Recognition of a bacterial EF-Tu C-terminal domain by a minibinder

An arginine stood in a loop of the target, its long side chain ending in a flat, positively charged guanidinium group. It belonged to a bacterial protein containing the C-terminal domain of translation elongation factor EF-Tu/EF1A, and the site around it was built mainly from strands and loops. The binder was a miniprotein of 68 residues.

Target sequence: MLHVTARIKLFKTEAGGRTSFVRSGYRPNLRFGDLYTEGALTFPDRQQMYPGAEGEVCVTLVHPEYVREHLVVSAHFDLMEGARKVGEGTLLAVPAALQKTEAASGAPVTADVL

Starting binder sequence: MKKYLFVSEFKDKNGEVFDIIDNIVNIPDDVDVDDYAKESKEEWQKEIGDEYGVYFEFIAIEDITDLQ

The two are predicted to dock like this:
């Protein structure tokens, strides 16, 4: 499992969102593009999050390998319950190990320039 | 690939149900869905459920591949 930080918004009930609040342990699907993955939300700064609310959450990804290429800061995802979109979010923080491959590319590589 | 509907019932420490959530999960044909569900529940309970006093059970797992 992998822990990331995100900011999410739950849609208002009248906009098609949930009819009740959620609490830590809420287990929707996260949809990155067309890829569904399982995640769990925990709310460090509140006990409950109501439809229409927005806030920072800790996301625990069960199978981060299925969406690895999407795990970058500012990536957008949908919150899904079955086929129903109940909210959306954006990644705020991702472990540095997932972002390391781009850091070494600043120097030109003369051997492969053909 | 098979498509499954998972239905989860969430309970507090007193056994009172406070949420029921549907998930759509795509699972490769060579993966046993019951093993997948058991592992997923055990990992969640250890990582999150025990800390917050929250428990869930899968109350339905249905192959919906043909339902579109």
């Amino acid at each position: 499992m992998l822990h990331v930080t995100a900011r999410i918004k739950l849609f208002k009930t009248e906009a098609g969102g949930r009819t009740s609040f959620v609490r830590s342990g809420y287990r929707p699907n996260l949809r990155f593009g067309d890829l569904y993955t399982e995640g769990a939300l925990t709310f460090p700064d509140r006990q409950q999050m109501y439809p229409g609310a927005e806030g920072e959450v800790c996301v625990t990804l069960v199978h981060p390998e299925y969406v690895r290429e999407h795990l970058v800061v500012s990536a957008h995802f949908d919150l899904m319950e079955g086929a129903r979109k109940v909210g959306e979010g954006t990644l705020l923080a991702v472990p540095a190990a997932l972002q390391k491959t781009e850091a070494a590319s600043g120097a030109p590589v003369t051997a492969d320039v053909l | 690939m098979k498509k499954y509907l998972f239905v989860s019932e969430f309970k507090d420490k007193n056994g009172e149900v406070f949420d029921i959530i549907d998930n759509i999960v795509n699972i490769p044909d060579d993966v046993d869905v019951d093993d997948y569900a058991k592992e997923s529940k055990e990992e969640w309970q250890k990582e999150i459920g025990d800390e917050y006093g929250v428990y869930f059970e899968f109350i339905a797992i249905e192959d919906i591949t043909d339902l579109q």

The arginine was R27. In the starting complex, the binder's second strand ran past it and the target's N29 and G82, while the binder's helix covered target residues including G25, E38 and T60. Each round made one or more substitutions in the best design so far, called the reference, and was compared with it. Every structure was computed, and every statement about binding was inferred from those structures without measurement.

Round 1 made I21A in the binder's second strand, where the isoleucine lay against the target's Y26 and E81. The substitution was predicted to worsen binding, and the starting design remained the reference. The variant could not be placed reliably on the target, so its contacts were unknown. Alanine was plausibly too short to cover the tyrosine ring and the aliphatic part of the glutamate.

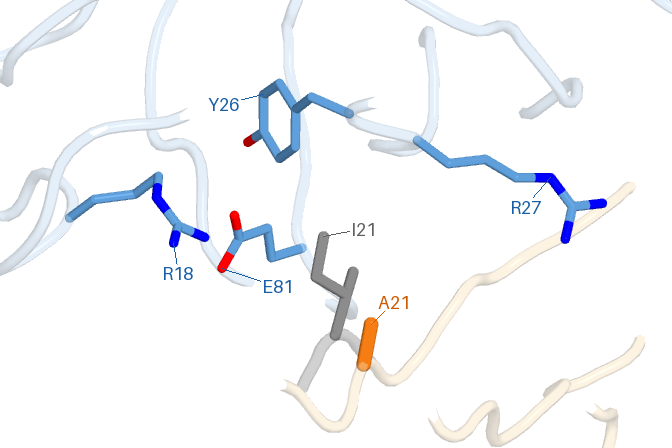
I21A beside the target's R18, Y26, R27 and E81, with the old side chain in gray, the new one in orange and target residues in blue. Each close-up shows one of several predicted models, with close polar atoms joined by dashes; the text goes by what most predictions agree on, which may be fewer bonds.

Round 2 made N14D at a binder loop residue with no lasting hold on the target. The computed effect on binding was neutral, and the substitution was not kept. The aspartate found no partner either, so its charge probably faced solvent.

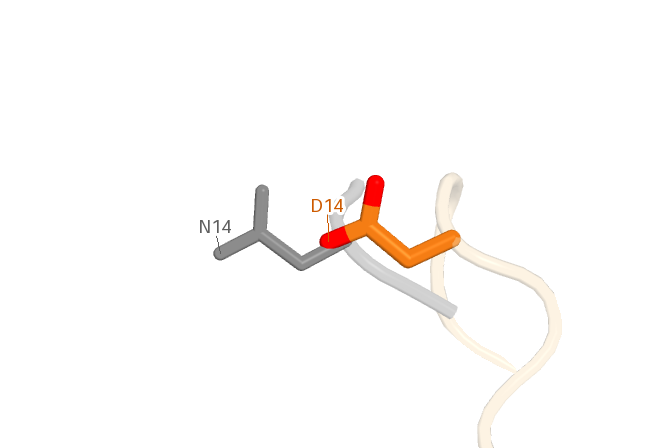
N14D, with no target residue near enough to be drawn.

Round 3 combined I24F+W44Y. In the second strand, I24 rested on the target's G82 and A83 and hydrogen-bonded through its backbone to N29, while W44 in the helix covered the target's G25 and R27. The pair was predicted to stabilize the complex and became the reference. F24 kept the old contacts and also reached the target's Y36. Y44 stayed over G25 and R27, extended to A40 and formed a hydrogen bond with the G25 backbone. Either the added aromatic contact or the new polar anchor could have supplied the gain.

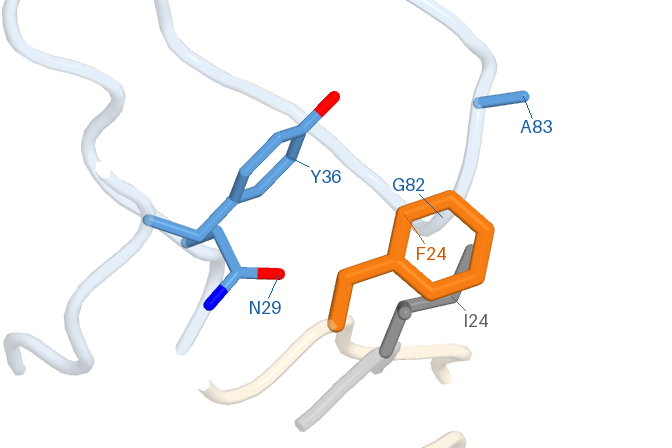
I24F beside the target's N29, Y36, G82 and A83.

Round 4 made V25F at the next strand position, where the valine touched the target's E38. With this substitution the modelled complex seemed just as tightly bound, and the reference stood. The ring reached T37 as well as E38, and hydrogen bonds shifted elsewhere. There was apparently room for bulk here but little reward for it.

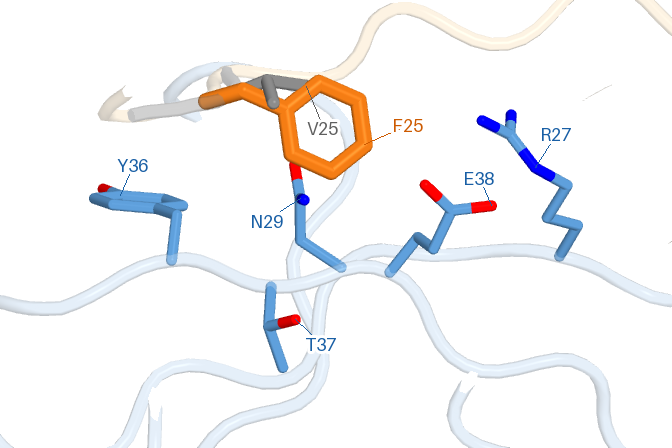
V25F beside the target's R27, N29, Y36, T37 and E38.

Round 5 made F58G in the binder's third strand, removing a ring that only grazed the target's R27 and E38. This was predicted to leave binding about as it was, and it was not adopted. Glycine made no persistent contact, although the binder's M1 and K3 met the target's L35 and Y36, respectively. The ring seemed to contribute little directly.

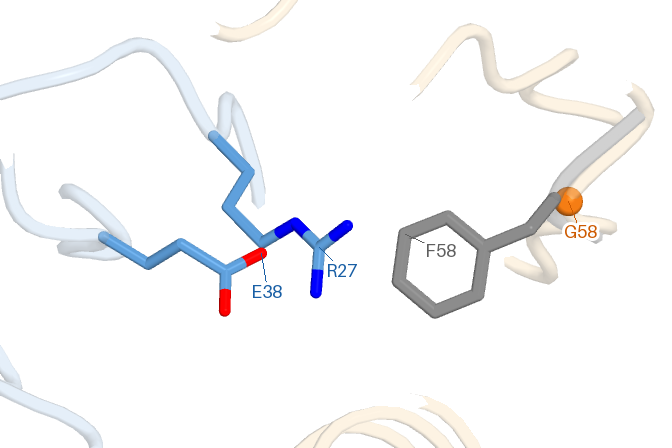
F58G beside the target's R27 and E38.

Round 6 combined F6Q+F10W+N23G. In the first strand, F6 had no regular partner and F10 lay against the target's R27, while N23 in the second strand touched the target's N29. The predicted effect on binding was positive, and all three substitutions entered the reference. Q6 hydrogen-bonded to the target's N29 and E38, W10 stayed against R27, and G23 only brushed N29 and G82. The binder's N26 also gained a backbone pairing with the target's Y36. Removing the asparagine may have opened space for the glutamine, and an indole offers arginine a broad surface for cation–π interaction, but the contributions could not be separated.

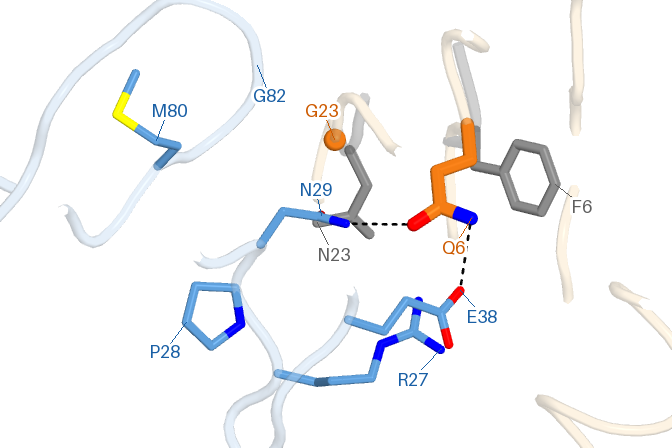
N23G and F6Q beside the target's R27, P28, N29, E38, M80 and G82.

Round 7 made V54I in a binder loop, where the valine scarcely reached the target's S24. The verdict of the calculation was stabilizing, and the variant became the reference. I54 settled against the target's G25. Glycine leaves its backbone exposed, and the extra carbon of isoleucine probably closed a small gap above it.

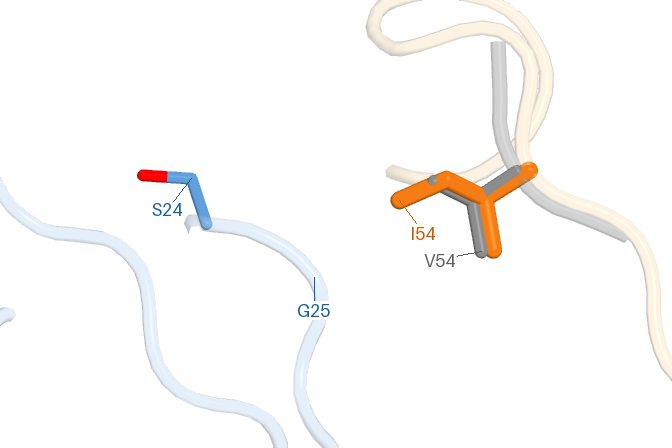
V54I beside the target's S24 and G25.

Round 8 made W10D, replacing the ring that lay against the target's R27. The modelled complex seemed much more loosely bound, and the tryptophan was retained. D10 formed a salt bridge with R27, but the binder's I21, Y44 and I48 lost their respective contacts with the target's Y26, G25 and T60. An exposed ion pair, which must compete with water, was probably a poor exchange for a broad aromatic face.

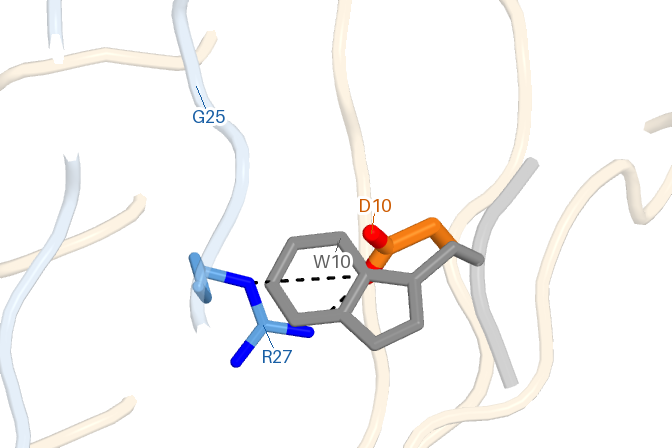
W10D beside the target's G25 and R27.

Round 9 made D19P in the second strand, where the aspartate formed a salt bridge with the target's R18. Binding was predicted to worsen greatly, and the reference was unchanged. Proline made no lasting contact, and the binder's Q6 lost its bond to the target's N29. The cause may have been the missing charge, the poor fit of proline to a strand, or both.

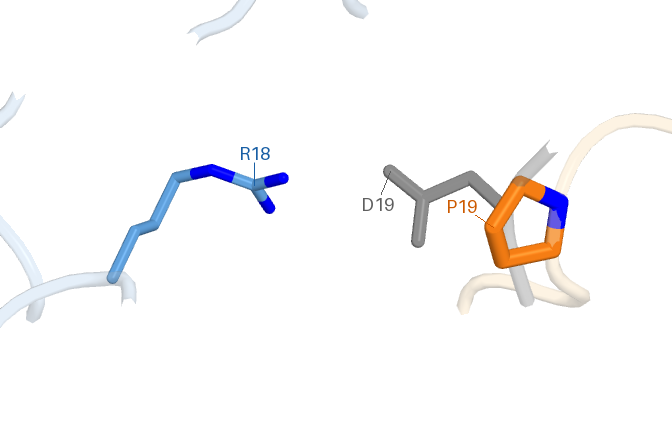
D19P beside the target's R18.

Round 10 combined G23N+F24I, restoring two starting residues. G23 had been lightly in touch with the target's N29 and G82, and F24 had covered the target's Y36, G82 and A83. The computed effect was strongly negative, and neither reversal was kept. I24 reached the same partners as the ring, and N23 touched N29 and bonded to the R27 backbone. The binder's Q6, however, lost its hydrogen bonds to N29 and E38. This suggested that N23 and Q6 competed for the same space, although the smaller side chain at position 24 may have shared the blame.

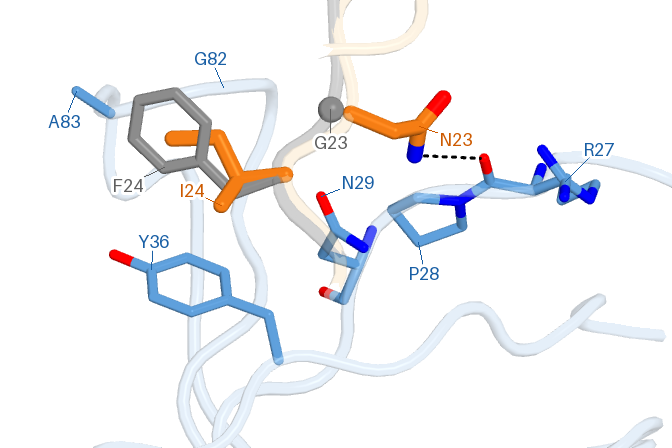
F24I and G23N beside the target's R27, P28, N29, Y36, G82 and A83.

Round 11 combined W10Y+I48D, changing the ring against the target's R27 and a helix residue resting on the target's T60. The pair was predicted to be strongly destabilizing and was set aside. Y10 still lay against R27, whereas D48 left T60 and only skimmed G25, A40 and T42. The binder's Y52 also came away from T42. A carboxylate was likely costly to bury among these small, uncharged residues, though the smaller ring at position 10 could not be cleared.

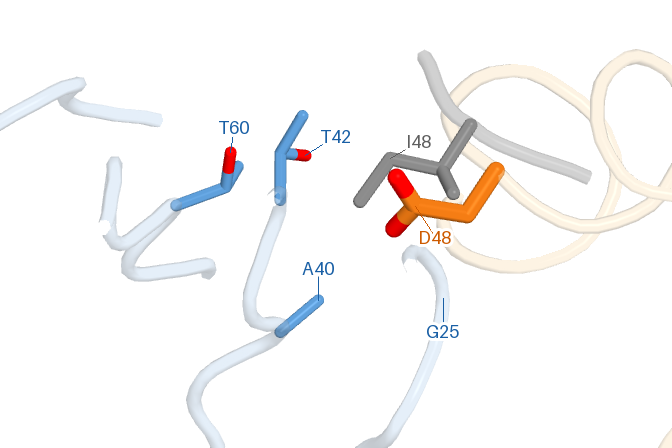
I48D beside the target's G25, A40, T42 and T60.

Round 12 combined P28Y+I48N. The binder's P28, in a loop, touched the target's Y66, and I48 rested on T60 as before. With these substitutions the complex seemed far more loosely bound in the model, and the reference held. Y28 stayed against Y66 and added a hydrogen bond to it through the binder's backbone. N48 left T60, and the binder's Y52 again lost the target's T42. The recurrence with an uncharged side chain suggested a need for hydrophobic bulk at position 48, but both observations involved a second substitution.

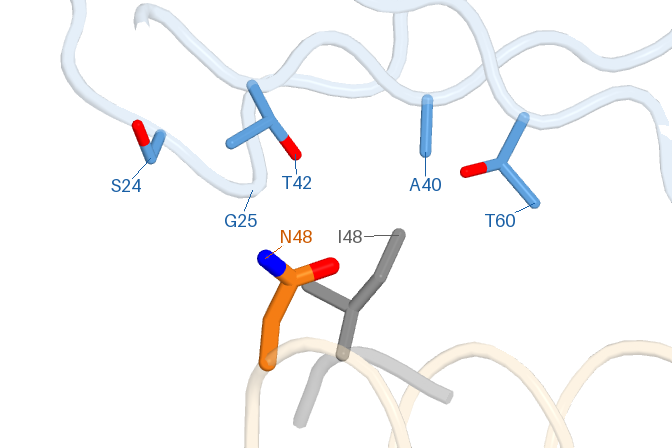
I48N beside the target's S24, G25, A40, T42 and T60.

Round 13 combined D12P+F24L. The binder's loop residue D12 had marginal contact with the target's R23, and F24 covered the target's Y36, G82 and A83. Binding was predicted to worsen sharply, so both were discarded. P12 had no regular partner, and L24 kept the partners of the phenylalanine. Elsewhere the binder's W10, Q6 and Y44 lost their respective links to R27, N29 and the G25 backbone. Proline may have bent the loop next to W10, or leucine may have filled its site less well than a ring.

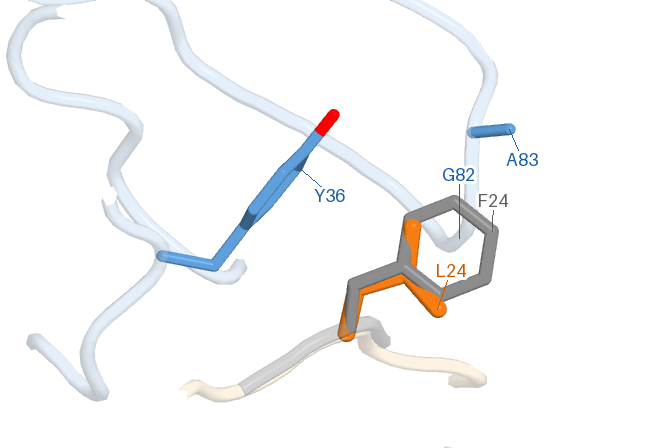
F24L beside the target's Y36, G82 and A83.

Round 14 made V31I at a binder loop residue that just reached the target's Y66. The predicted effect was neutral, and valine was retained. Isoleucine touched Y66 no more firmly, so the added carbon apparently had no gap to fill.

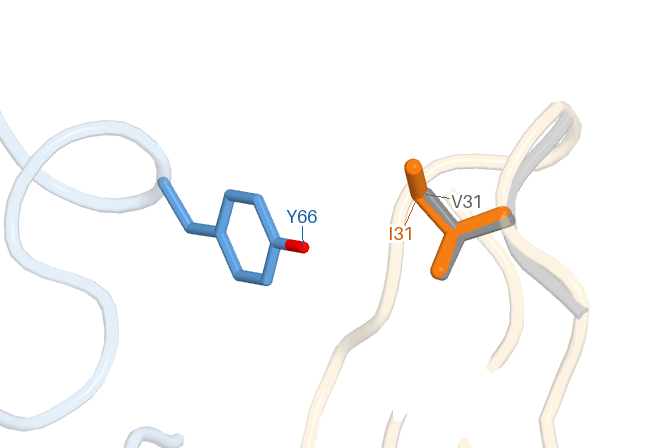
V31I beside the target's Y66.

Round 15 combined I21E+D22E+E43Q. I21 lay against the target's Y26 and E81, D22 paired backbone to backbone with G82, and E43 in the helix touched the target's M1 and V62. The calculation found the set strongly destabilizing, and it was rejected. Q43 kept its contacts, but E22 lost the backbone pairing, and E21 left Y26 and E81 for a salt bridge with R27. The binder's W10 came off that arginine, and Q6 lost its bonds to N29 and E38. Repulsion from E81 and attraction to R27 may have pulled the strand out of place, although no single substitution was isolated.

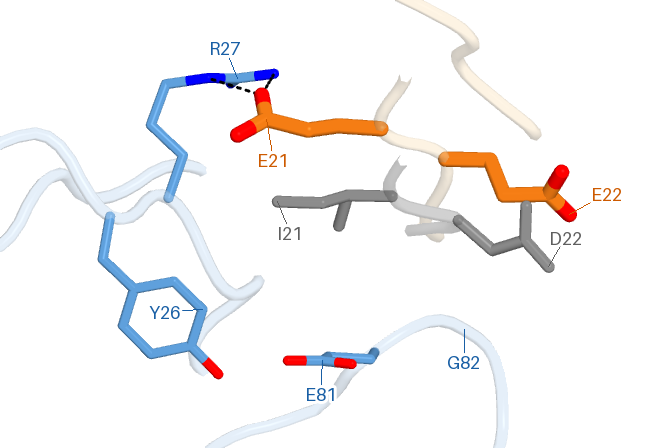
I21E and D22E beside the target's Y26, R27, E81 and G82.

Round 16 combined N26Q+E47L. At the end of the second strand, N26 touched the target's L35 and hydrogen-bonded to the backbone of its Y36. In the helix, E47 touched the target's M1 and hydrogen-bonded to H3. The modelled complex seemed more loosely bound, and the reference stood. Q26 preserved the contacts of the asparagine, while L47 kept M1 but could not bond to the histidine. The binder's Y36 and E39 also slipped from the target's Y66 and H63, respectively. The lost bond to H3 was the simplest explanation, but the longer residue at position 26 may have contributed.

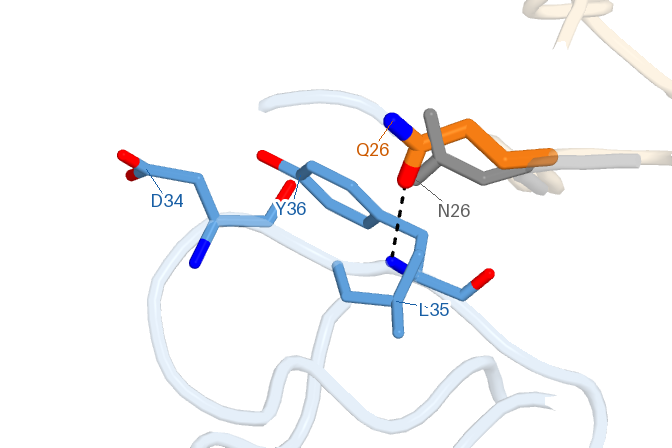
N26Q beside the target's D34, L35 and Y36.

Round 17 made F18E in the second strand, where the ring only brushed the target's R23. Binding was predicted to become much worse, and phenylalanine was kept. E18 formed a salt bridge with R23, and the binder's Y52 and I54 also met that arginine. The contacts did not explain the outcome, though the ring may have supported the binder's own fold.

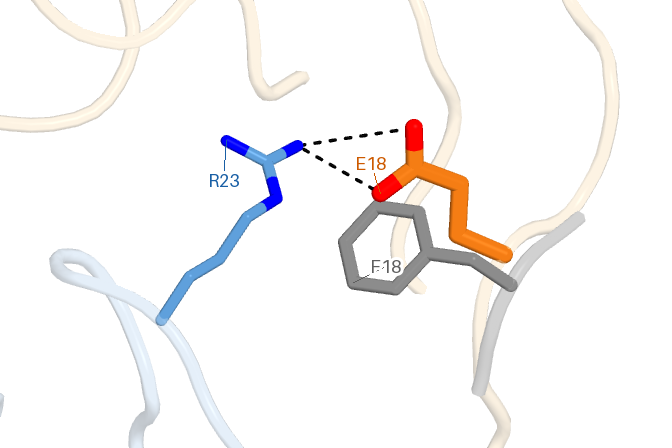
F18E beside the target's R23.

Round 18 made F58L, returning to the ring that grazed the target's R27 and E38. The computed effect was strongly negative, and the reference was unchanged. L58 had no lasting contact, and the binder's Q6, D19 and Y44 lost their respective bonds to the target's N29, R18 and G25. Since glycine had been tolerated here in an earlier reference, loss of the ring was not a sufficient explanation. The shape of leucine or the intervening substitutions may have mattered.

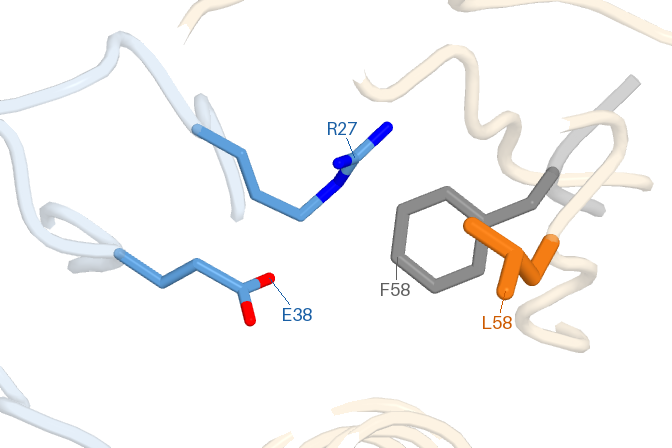
F58L beside the target's R27 and E38.

Round 19 made E39K in the helix, where the glutamate lay against the target's H63. The substitution was predicted to stabilize the complex and was carried forward. K39 kept H63, reached V62 and formed a salt bridge with the target's E65, while the binder's I48 gained contact with T42. Reversing the charge probably turned a repulsion from E65 into an attraction without giving up any packing.

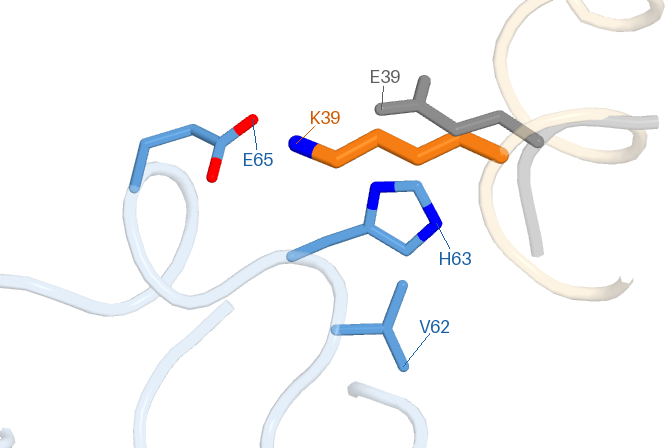
E39K beside the target's V62, H63 and E65.

This variant, carrying F6Q+F10W+N23G+I24F+E39K+W44Y+V54I, was the best design overall. It was predicted to bind far better than the starting design, and its interface was modelled with confidence.

Final binder sequence: MKKYLQVSEWKDKNGEVFDIIDGFVNIPDDVDVDDYAKKSKEEYQKEIGDEYGIYFEFIAIEDITDLQ

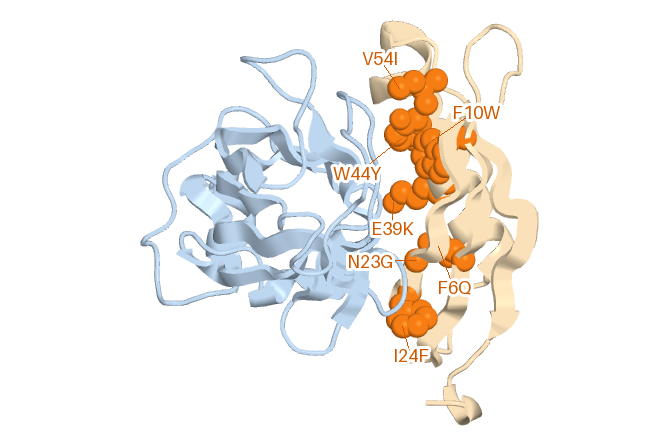
The whole final complex, with the target in pale blue, the binder in pale orange and the side chains that differ from the start as orange spheres.

The predictions favored a binder whose second strand held the target through backbone hydrogen bonds, from positions 22, 24 and 26 to the target's G82, N29 and Y36. Along that strand they favored aspartate at 19 facing R18, isoleucine at 21 against Y26 and E81, and phenylalanine at 24 over Y36, G82 and A83. Glycine at 23 went with glutamine at 6, which bridged the target's N29 and E38, and the preferred partner for R27 was an aromatic ring at 10, tryptophan in the best design.

From the helix and the nearby loop, the predictions favored lysine at 39 opposite the target's E65, tyrosine at 44 bonded to the G25 backbone, glutamate at 47 for H3, and isoleucines at 48 and 54 against T60 and G25. The preferences at 6, 23, 24, 44, 47 and 48 were less certain, because those positions changed only in combination.

The predictions disfavored acids in place of the hydrophobic residues at 10, 18 and 21, even when they formed salt bridges with the target's arginines. They also went against alanine at 21, proline at 19, leucine at 58 and designs with short polar residues at 48. Added charge was favored where it met an opposite charge and left the existing packing intact.